Client: Which surface of the target, a DUF4911 domain-containing protein from Chloroflexota, does this nanobody cover?

Target sequence: MPEETVRQYLFDRPGFYQIRIVGELDEHWLAHLEGLEISTNPWGKYQKVTQISGWLADQTALSGLLDLLSDLGRVILTVERIETDEEV

Starting nanobody: QVQLVESGGGLVQAGGSLRLSCAASGFTDNILFMGWYRQAPGKEREFVAAIAVRSGRTYYADSVKGRFTISRDNAKNTVYLQMNSLKPEDTAVYYCAVDARDPYDPYATYDYWGQGTQVTVSS

Computed backbone of the complex, before any changes:
Amino acid sequence: MPEETVRQYLFDRPGFYQIRIVGELDEHWLAHLEGLEISTNPWGKYQKVTQISGWLADQTALSGLLDLLSDLGRVILTVERIETDEEV
Amino acid sequence: QVQLVESGGGLVQAGGSLRLSCAASGFTDNILFMGWYRQAPGKEREFVAAIAVRSGRTYYADSVKGRFTISRDNAKNTVYLQMNSLKPEDTAVYYCAVDARDPYDPYATYDYWGQGTQVTVSS
């Protein structure tokens, strides 16, 4: 059974996230997403879905990104934190 | 269609202040964001500040945080940029910009730009 140790503090540590929204992002907002990978492809039933992927410094950074996407009027389809194999 | 008129630019000494304004007219009900970008000679246009119309949340580039304040007049679709503690590196043409929802496609947005106003900060 895995030990309940280092993972208890992941909230304050960087995490790798993938976020999908419907549609495209205007280029002038890309500066707010510096350091993130952005691509637009069909996904599910939608012809244009933008995936935003990369490292965010902590969950507060995630909340700020979601607030921005909501302020831009974007439909958020998925928010996923990708687990890493790294220990401590 | 949205039309944007900027004003308030000029020449100011380092450490001084200026207040930019941008009035939006036309079909303004679809506006999501109002904001400011700037472009210095030989550089790419960069984000300065924006305000979300519905939430009132403000967003700033790191280089201007604590010195610039964006605000909006709800009644007039006018956005202001109060620029304090100006530095020579703030010298640029400042563009008002608006991000608006497409009235015919809920998944699309359009951006609109003003013609720009020059800000020059002398040392």
């Amino acid at each position: 059974m895995p030990e309940e140790t280092v993972r208890q503090y992941l909230f304050d540590r960087p995490g790798f996230y993938q976020i999908r929204i419907v549609g495209e992002l205007d280029e002038h907002w890309l500066a707010h997403l510096e350091g993130l990978e952005i691509s637009t492809n069909p996904w599910g039933k939608y012809q244009k879905v933008t995936q935003i992927s990369g490292w965010l410094a902590d969950q507060t950074a995630l909340s700020g990104l979601l607030d921005l996407l909501s302020d831009l009027g974007r439909v958020i389809l998925t928010v996923e934190r990708i687990e890493t194999d790294e220990e401590v | 269609q949205v039309q944007l008129v900027e004003s308030g630019g000029g020449l100011v000494q380092a450490g001084g202040s200026l207040r930019l304004s941008c009035a939006a007219s036309g079909f303004t009900d679809n506006i999501l964001f109002m904001g400011w970008y700037r472009q210095a000679p030989g550089k790419e246009r960069e984000f300065v500040a924006a305000i979300a119309v519905r939430s009132g949340r403000t967003y700033y580039a790191d280089s201007v945080k604590g010195r610039f304040t964006i605000s909006r007049d709800n009644a007039k679709n006018t956005v202001y940029l109060q620029m304090n503690s100006l530095k020579p590196e703030d010298t640029a043409v400042y563009y008002c910009a608006v991000d608006a929802r497409d009235p015919y496609d809920p998944y699309a947005t359009y951006d609109y730009w003003g013609q720009g106003t020059q800000v020059t900060v002398s040392s």

Consultant: It covers a helical patch bearing target D67, L68, D71 and L72, nearby loops bearing D26, H28, W29, H32 and G73, and V22 on a strand. Every structure and outcome here is computed by a prediction model, not measured. Numbering is sequential along each chain, with no antibody scheme. Mutations are always in the binder, and each mutant is built on and compared with the incumbent, the best design so far.

Client: Say what L32K+Y107R does to the interaction.

Consultant: It loosens the predicted interaction. In the starting design, CDR1's L32 grazes target D71, L72 and G73, and CDR3's Y107 rests on target V22. The mutant has no reliable pose, so its contacts are unknown. Charged side chains may suit these partly nonpolar spots poorly.

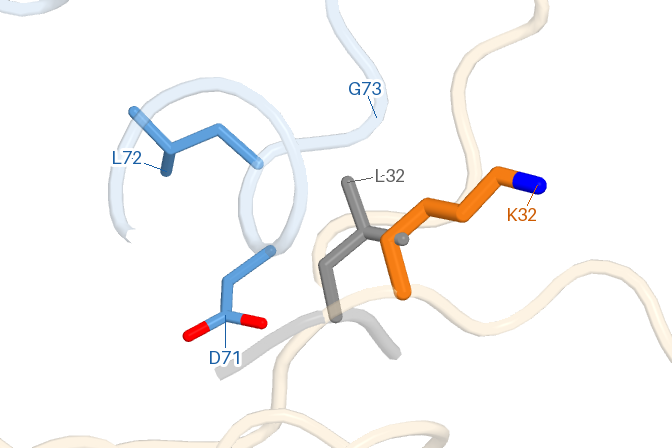
L32K near target D71, L72 and G73, with the old side chain gray, the new one orange and target residues blue. Each close-up shows one of several predicted models, with close polar atoms joined by dashes; the text follows the consensus of the predictions, so the two can differ.

Client: Real talk, is L32P+Y59F bad news for binding?

Consultant: Yes, predicted binding suffers badly, and no dependable pose emerges. CDR2's Y59 lies against target L68 and hydrogen-bonds to target D71. Phenylalanine lacks the hydroxyl for that bond, while proline could distort CDR1. Either might be responsible.

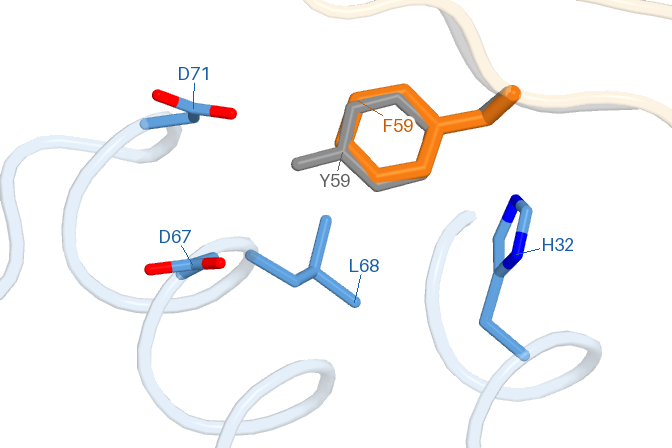
Y59F, overlaid on the earlier pose, with target H32, D67, L68 and D71.

Client: Explain what S55I+R57N+Y110Q+D111N does to binding.

Consultant: It severely impairs predicted binding and leaves the pose uncertain. In CDR2, S55 hydrogen-bonds to target D71, and R57 forms salt bridges with target D67 and D71. Isoleucine cannot make that bond, and asparagine lacks the charge, which plausibly hurts. In CDR3, D111 leans on target H28, while Y110 has no steady partner.

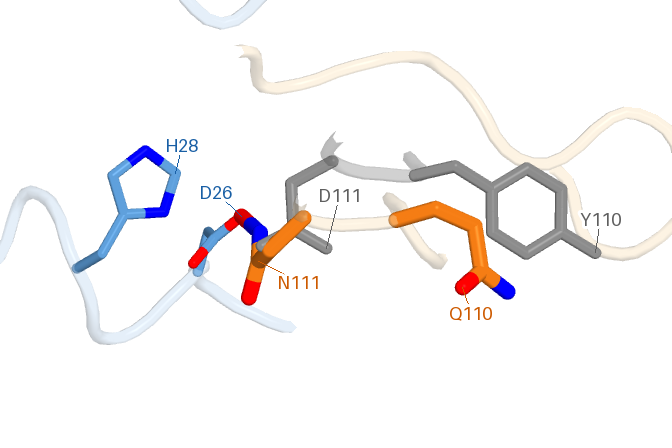
D111N and Y110Q with target D26 and H28.

Client: Assume R57V+Y59W+R101S+Y107W is introduced. Is binding predicted to drop?

Consultant: Yes, steeply, with no trustworthy pose. Valine cannot replace R57's salt bridges, the tryptophans enlarge two contacting tyrosines, and serine shortens CDR3's R101, which sits against target G73. The blame cannot be apportioned.

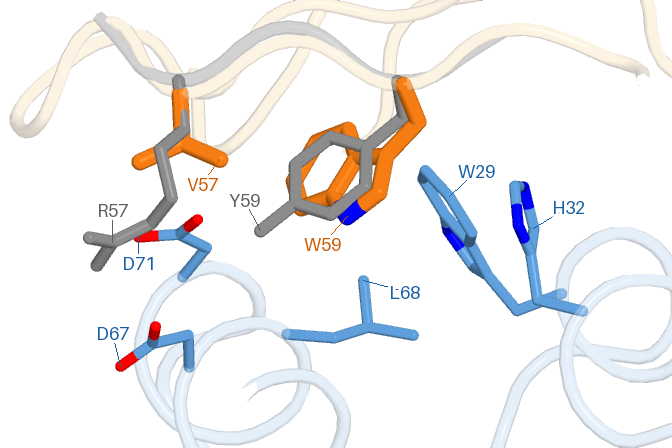
Y59W and R57V, overlaid on the earlier pose, with target W29, H32, D67, L68 and D71.

Client: Is R57Y+Y110W predicted to improve on the incumbent?

Consultant: No, it is a large step backward, without a settled pose. Since Y110 has no steady target contact, the likelier cause is losing R57's positive charge beside target D67 and D71.

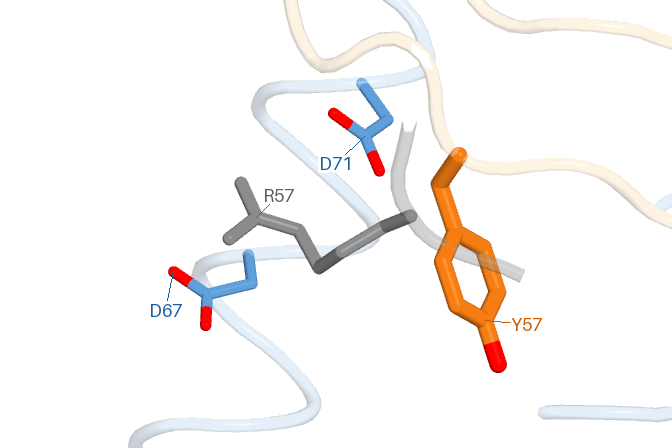
R57Y with target D67 and D71.

Client: Say what R57K+Y59I+D99I+R101S does to the interaction.

Consultant: The modelled interaction loosens, and the pose is unresolved. Lysine keeps the charge at 57, but Y59I discards a hydrogen-bonding ring. CDR3 loses R101's long side chain and D99, which hydrogen-bonds to target W29 while sitting near the like-charged target D26. Helpful and harmful changes could be mixed here.

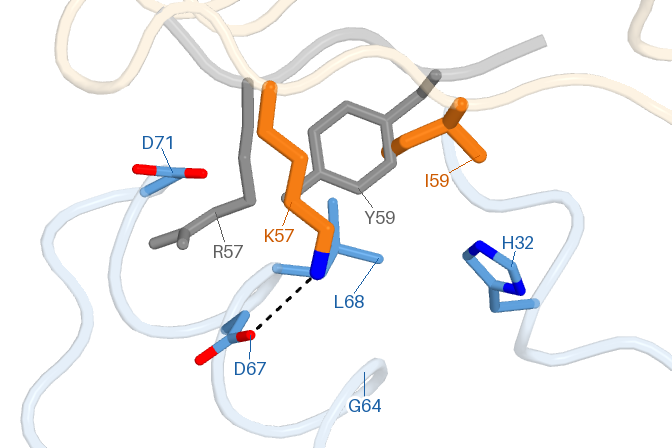
R57K and Y59I with target H32, G64, D67, L68 and D71.

Client: Is D99L+A108G bad news for binding?

Consultant: No, good news: predicted binding rises. L99 gives up the hydrogen bond but packs against target W29 and L72, and the repulsion with target D26 goes. Nonpolar packing probably suits this spot better. CDR3 position 108 has no steady contact before or after, though glycine could help the loop adjust. This mutant becomes the incumbent.

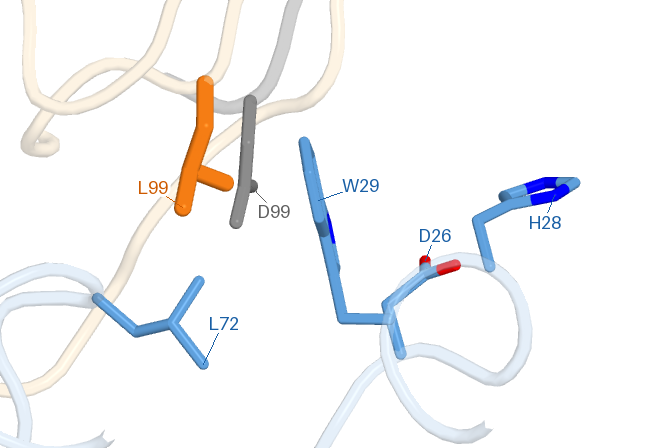
D99L with target D26, H28, W29 and L72.

Client: Explain what S55Y does to binding.

Consultant: It impairs predicted binding. Serine hydrogen-bonds to target D71, whereas tyrosine only brushes it. This lone mutation suggests that a short side chain places its hydroxyl better here.

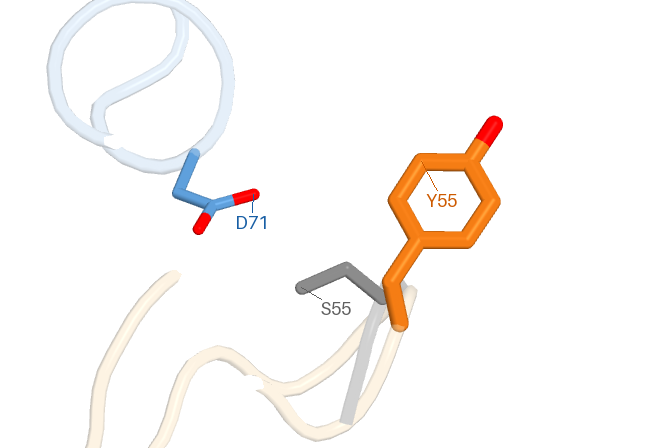
S55Y with target D71.

Client: Suppose we introduce L32S+S55N+L99F+R101Y. Does predicted binding drop?

Consultant: Yes, it drops. N55 keeps the bond to target D71, but F99 trades target L72 for H28 while staying on W29. Position 32 moves from target G73 to L72, and Y101 settles against G73. Binder P106 and Y107 gain contacts, while binder T109 loses a hydrogen bond to target R74. These mixed changes reveal no clear cause.

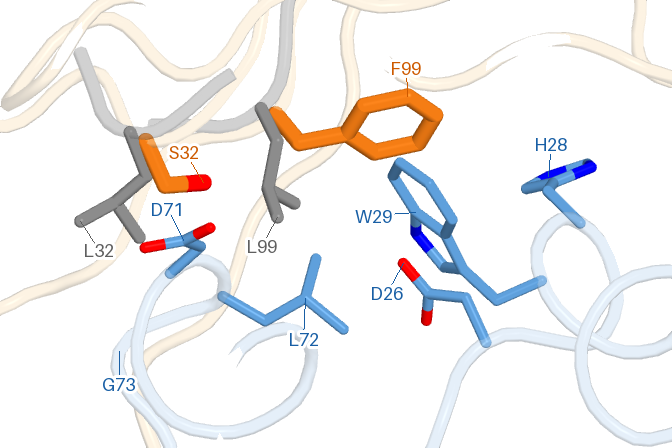
L99F and L32S with target D26, H28, W29, D71, L72 and G73.

Client: Is Y107F predicted to be an improvement?

Consultant: No, it is roughly equal. Both rings lie against target V22 and V75, so the hydroxyl seems dispensable in this design. The incumbent keeps its tyrosine.

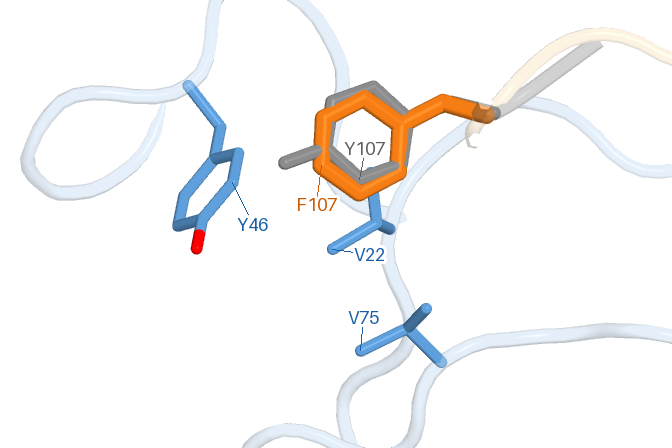
Y107F with target V22, Y46 and V75.

Client: Say what R101E does to the interaction.

Consultant: It tightens the predicted interaction. R101 only skims target G73, and E101 only skims target R74. Reversing the charge near that arginine may help, though no salt bridge appears. Binder L32 shifts from target G73 to L72, L99 shifts from target L72 to D26, and Y107 gains target G23, while T109 loses its bond to R74. This is the new incumbent.

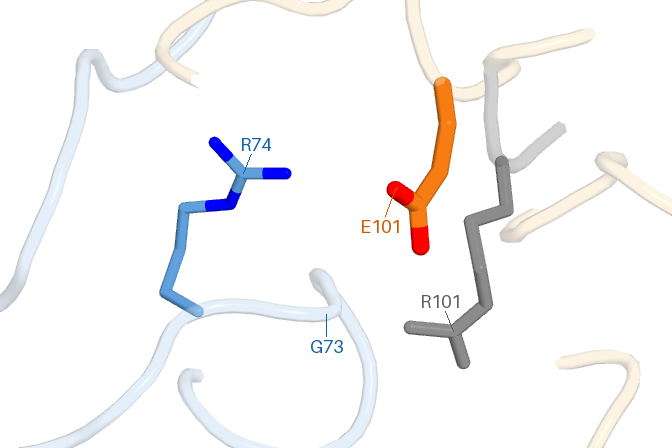
R101E with target G73 and R74.

Client: Real talk, is F33I+L99Y+E101Y+Y107Q bad news?

Consultant: Yes, predicted binding suffers. In the incumbent, Y107 nestles among target V22, G23, Y46, Q47 and K48, with hydrogen bonds involving backbone atoms to E24, Q47 and R74. Q107 retains only V22 and the R74 bond. In CDR1, I33 keeps target W29 and L72 but loses D71, and Y101 has no steady contact. Y99 adds target L72 and a bond to R74, apparently too little to compensate.

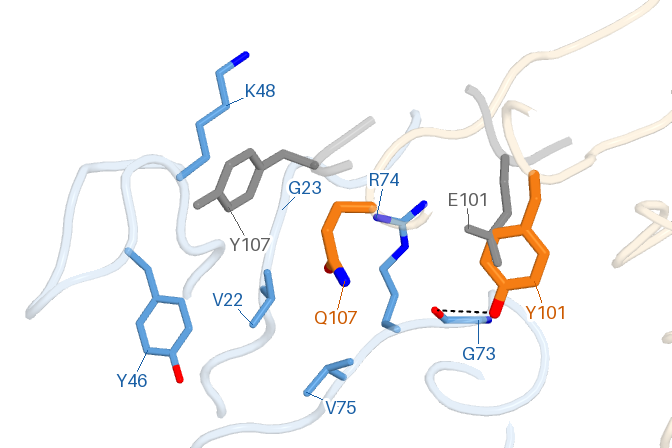
Y107Q and E101Y with target V22, G23, Y46, K48, G73, R74 and V75.

Client: Explain what F33L+V98M+P103Y+T109S does to binding.

Consultant: It enhances predicted binding, though the mutated residues' own contacts hardly explain why. L33 meets target W29, D71 and L72 just as phenylalanine does. In CDR3, M98 and S109 only graze the target, and Y103 has no steady contact. Subtle reseating may help: binder L99 regains target L72, L32 returns from L72 to G73, and G108's backbone bonds to target R74. All four mutations are carried forward.

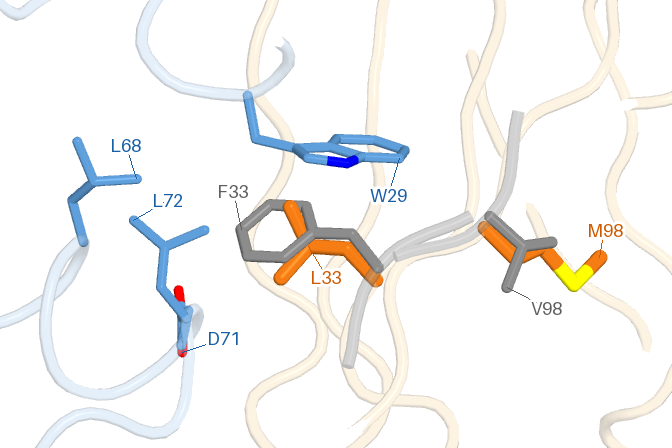
F33L and V98M with target W29, L68, D71 and L72.

Client: Assume L33F+D111E is introduced. Is binding predicted to drop?

Consultant: Yes, it is predicted to fall. Position 33 keeps its partners. E111 preserves the hydrogen bonds to target H28 and W29, but now presses against the like-charged target D26. Binder L99 loses target D26 and L72, and Y107 loses its bond to target R74. Either larger side chain could be crowding the interface.

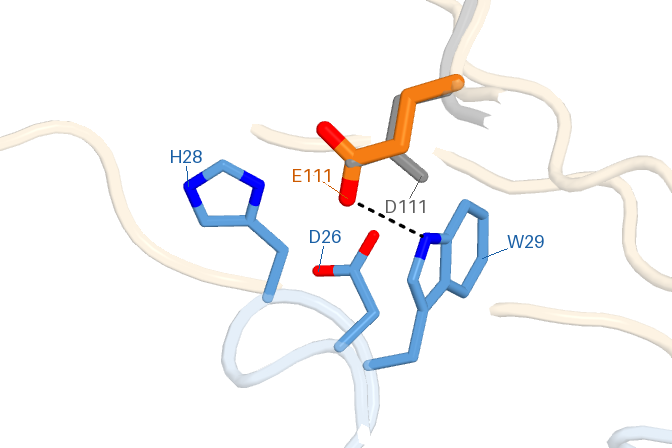
D111E with target D26, H28 and W29.

Client: Is Y59I+M98L+P106G+Y107R predicted to beat the incumbent?

Consultant: No, it falls far behind and has no credible pose. M98 and P106 are peripheral, but Y59 engages target H32, L68 and D71, and Y107 is extensively packed. Losing both rings is the likely problem, and arginine may also be unwelcome near target K48 and R74.

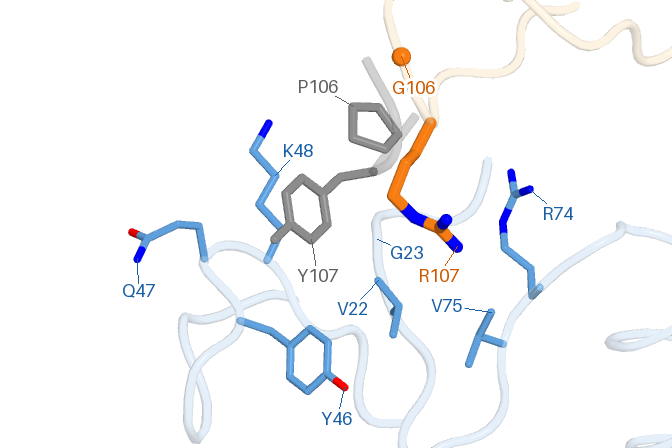
Y107R and P106G with target V22, G23, Y46, Q47, K48, R74 and V75.

Client: Say what L33W+G108D does to the interaction.

Consultant: It loosens the predicted interaction. W33 adds target L68 to leucine's partners, but D108 merely brushes target K48 and R74, losing glycine's backbone bond to R74. Binder Y107 loses its R74 bond too, and L32 and L99 shed contacts. Extra bulk at either site may disturb the fit.

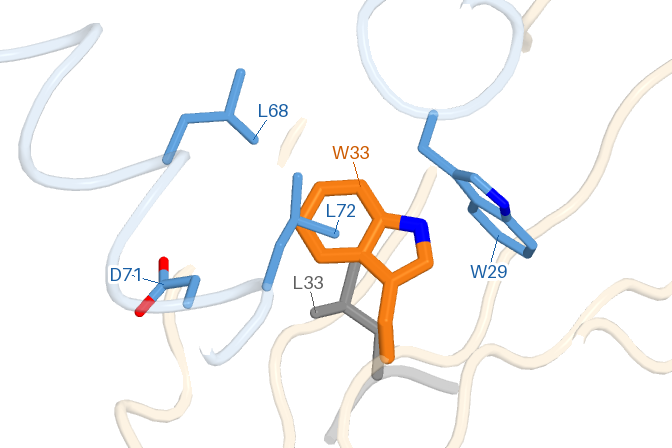
L33W with target W29, L68, D71 and L72.

Client: Is L33K+S55V bad news for binding?

Consultant: Yes, predicted binding suffers greatly, and no convincing pose remains. Lysine would put a charge against the nonpolar target W29 and L72, and valine cannot reproduce S55's hydrogen bond to target D71. Both could contribute.

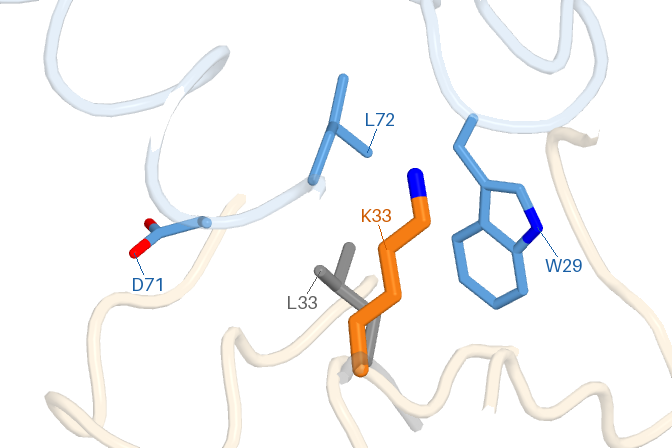
L33K, overlaid on the earlier pose, with target W29, D71 and L72.

Client: Explain what R57Y+Y107S does to binding.

Consultant: It sharply impairs modelled binding. Y57 still touches target D67, but the salt bridges disappear. S107 keeps only the backbone-to-backbone bond with target E24, losing all the ring's packing. Between them, binder L33 slips off target D71 and L72, suggesting that the two positions help hold the middle in place.

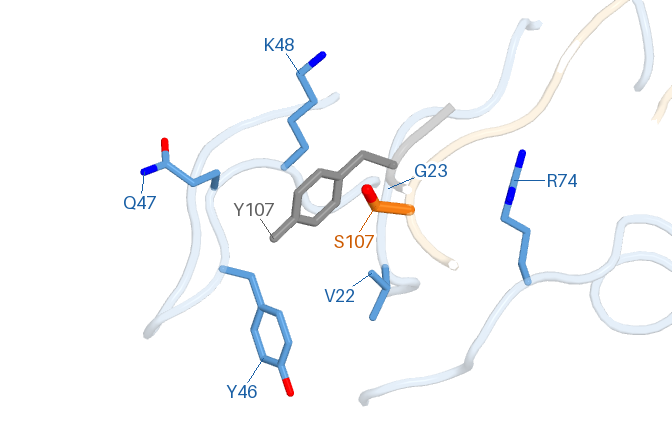
Y107S with target V22, G23, Y46, Q47, K48 and R74.

Client: Suppose we introduce L33N+R57F+Y59P+L99K. Does predicted binding drop?

Consultant: Yes, heavily, and the pose shifts. F57 leaves the target's aspartates for W29, H32 and L68, while P59 lands on target H28 and W29. N33 keeps W29 and bonds to target D71's backbone but loses L72. K99 exchanges leucine's packing for likely repulsion from target R74. Framework Y37 also loses its bond to target H28's backbone.

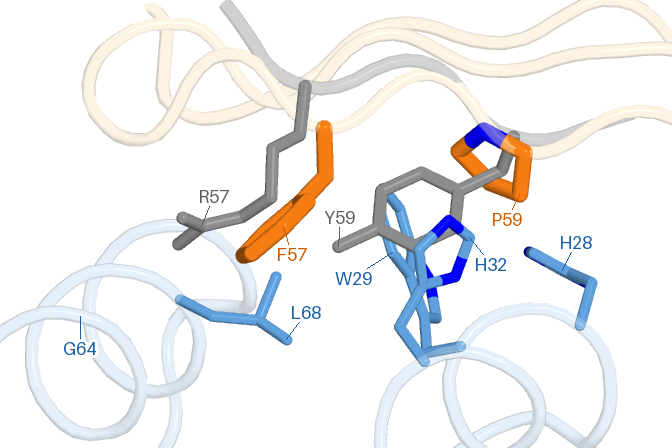
R57F and Y59P with target H28, W29, H32, G64 and L68, the old binder overlaid on the new pose.

Client: Which design is best overall?

Consultant: The one carrying F33L+V98M+D99L+R101E+P103Y+A108G+T109S. It is predicted to bind far better than the start, with moderate confidence in its interface.

Final nanobody: QVQLVESGGGLVQAGGSLRLSCAASGFTDNILLMGWYRQAPGKEREFVAAIAVRSGRTYYADSVKGRFTISRDNAKNTVYLQMNSLKPEDTAVYYCAMLAEDYYDPYGSYDYWGQGTQVTVSS

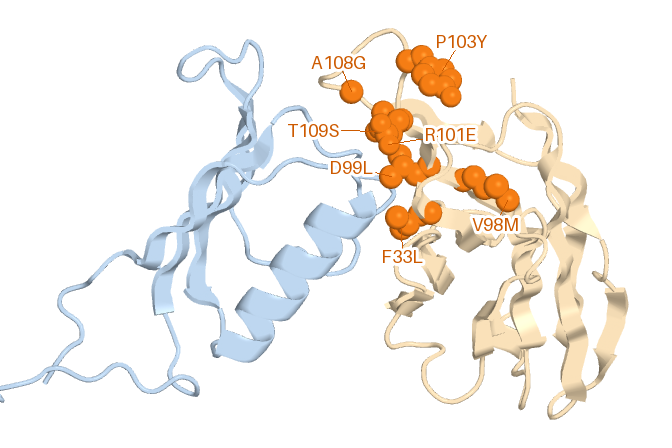
The final complex, with the target pale blue, the binder pale orange and side chains differing from the start as orange spheres.

Client: What does this target want from a binder?

Consultant: The predictions favor polar partners for target D67 and D71: arginine at binder 57, a small hydrogen-bonding residue at 55 and tyrosine at 59. Over target W29 and L72, they favor medium-sized nonpolar side chains, with leucine at binder 33 and 99. Binder 107 suits an aromatic ring against target V22 and its neighbors. Near target R74, glutamate beats arginine at binder 101, and glycine at 108 offers a backbone bond. Binder Y37, D111 and W113 hold target H28, though the framework pair is untested.

The predictions argue against removing the charge at binder 57, losing the rings at 59 or 107, putting tyrosine at 55, or adding positive charge at 33, 99 or 107. Only S55Y, Y107F and R101E appear alone, so the other preferences are inferred from combinations.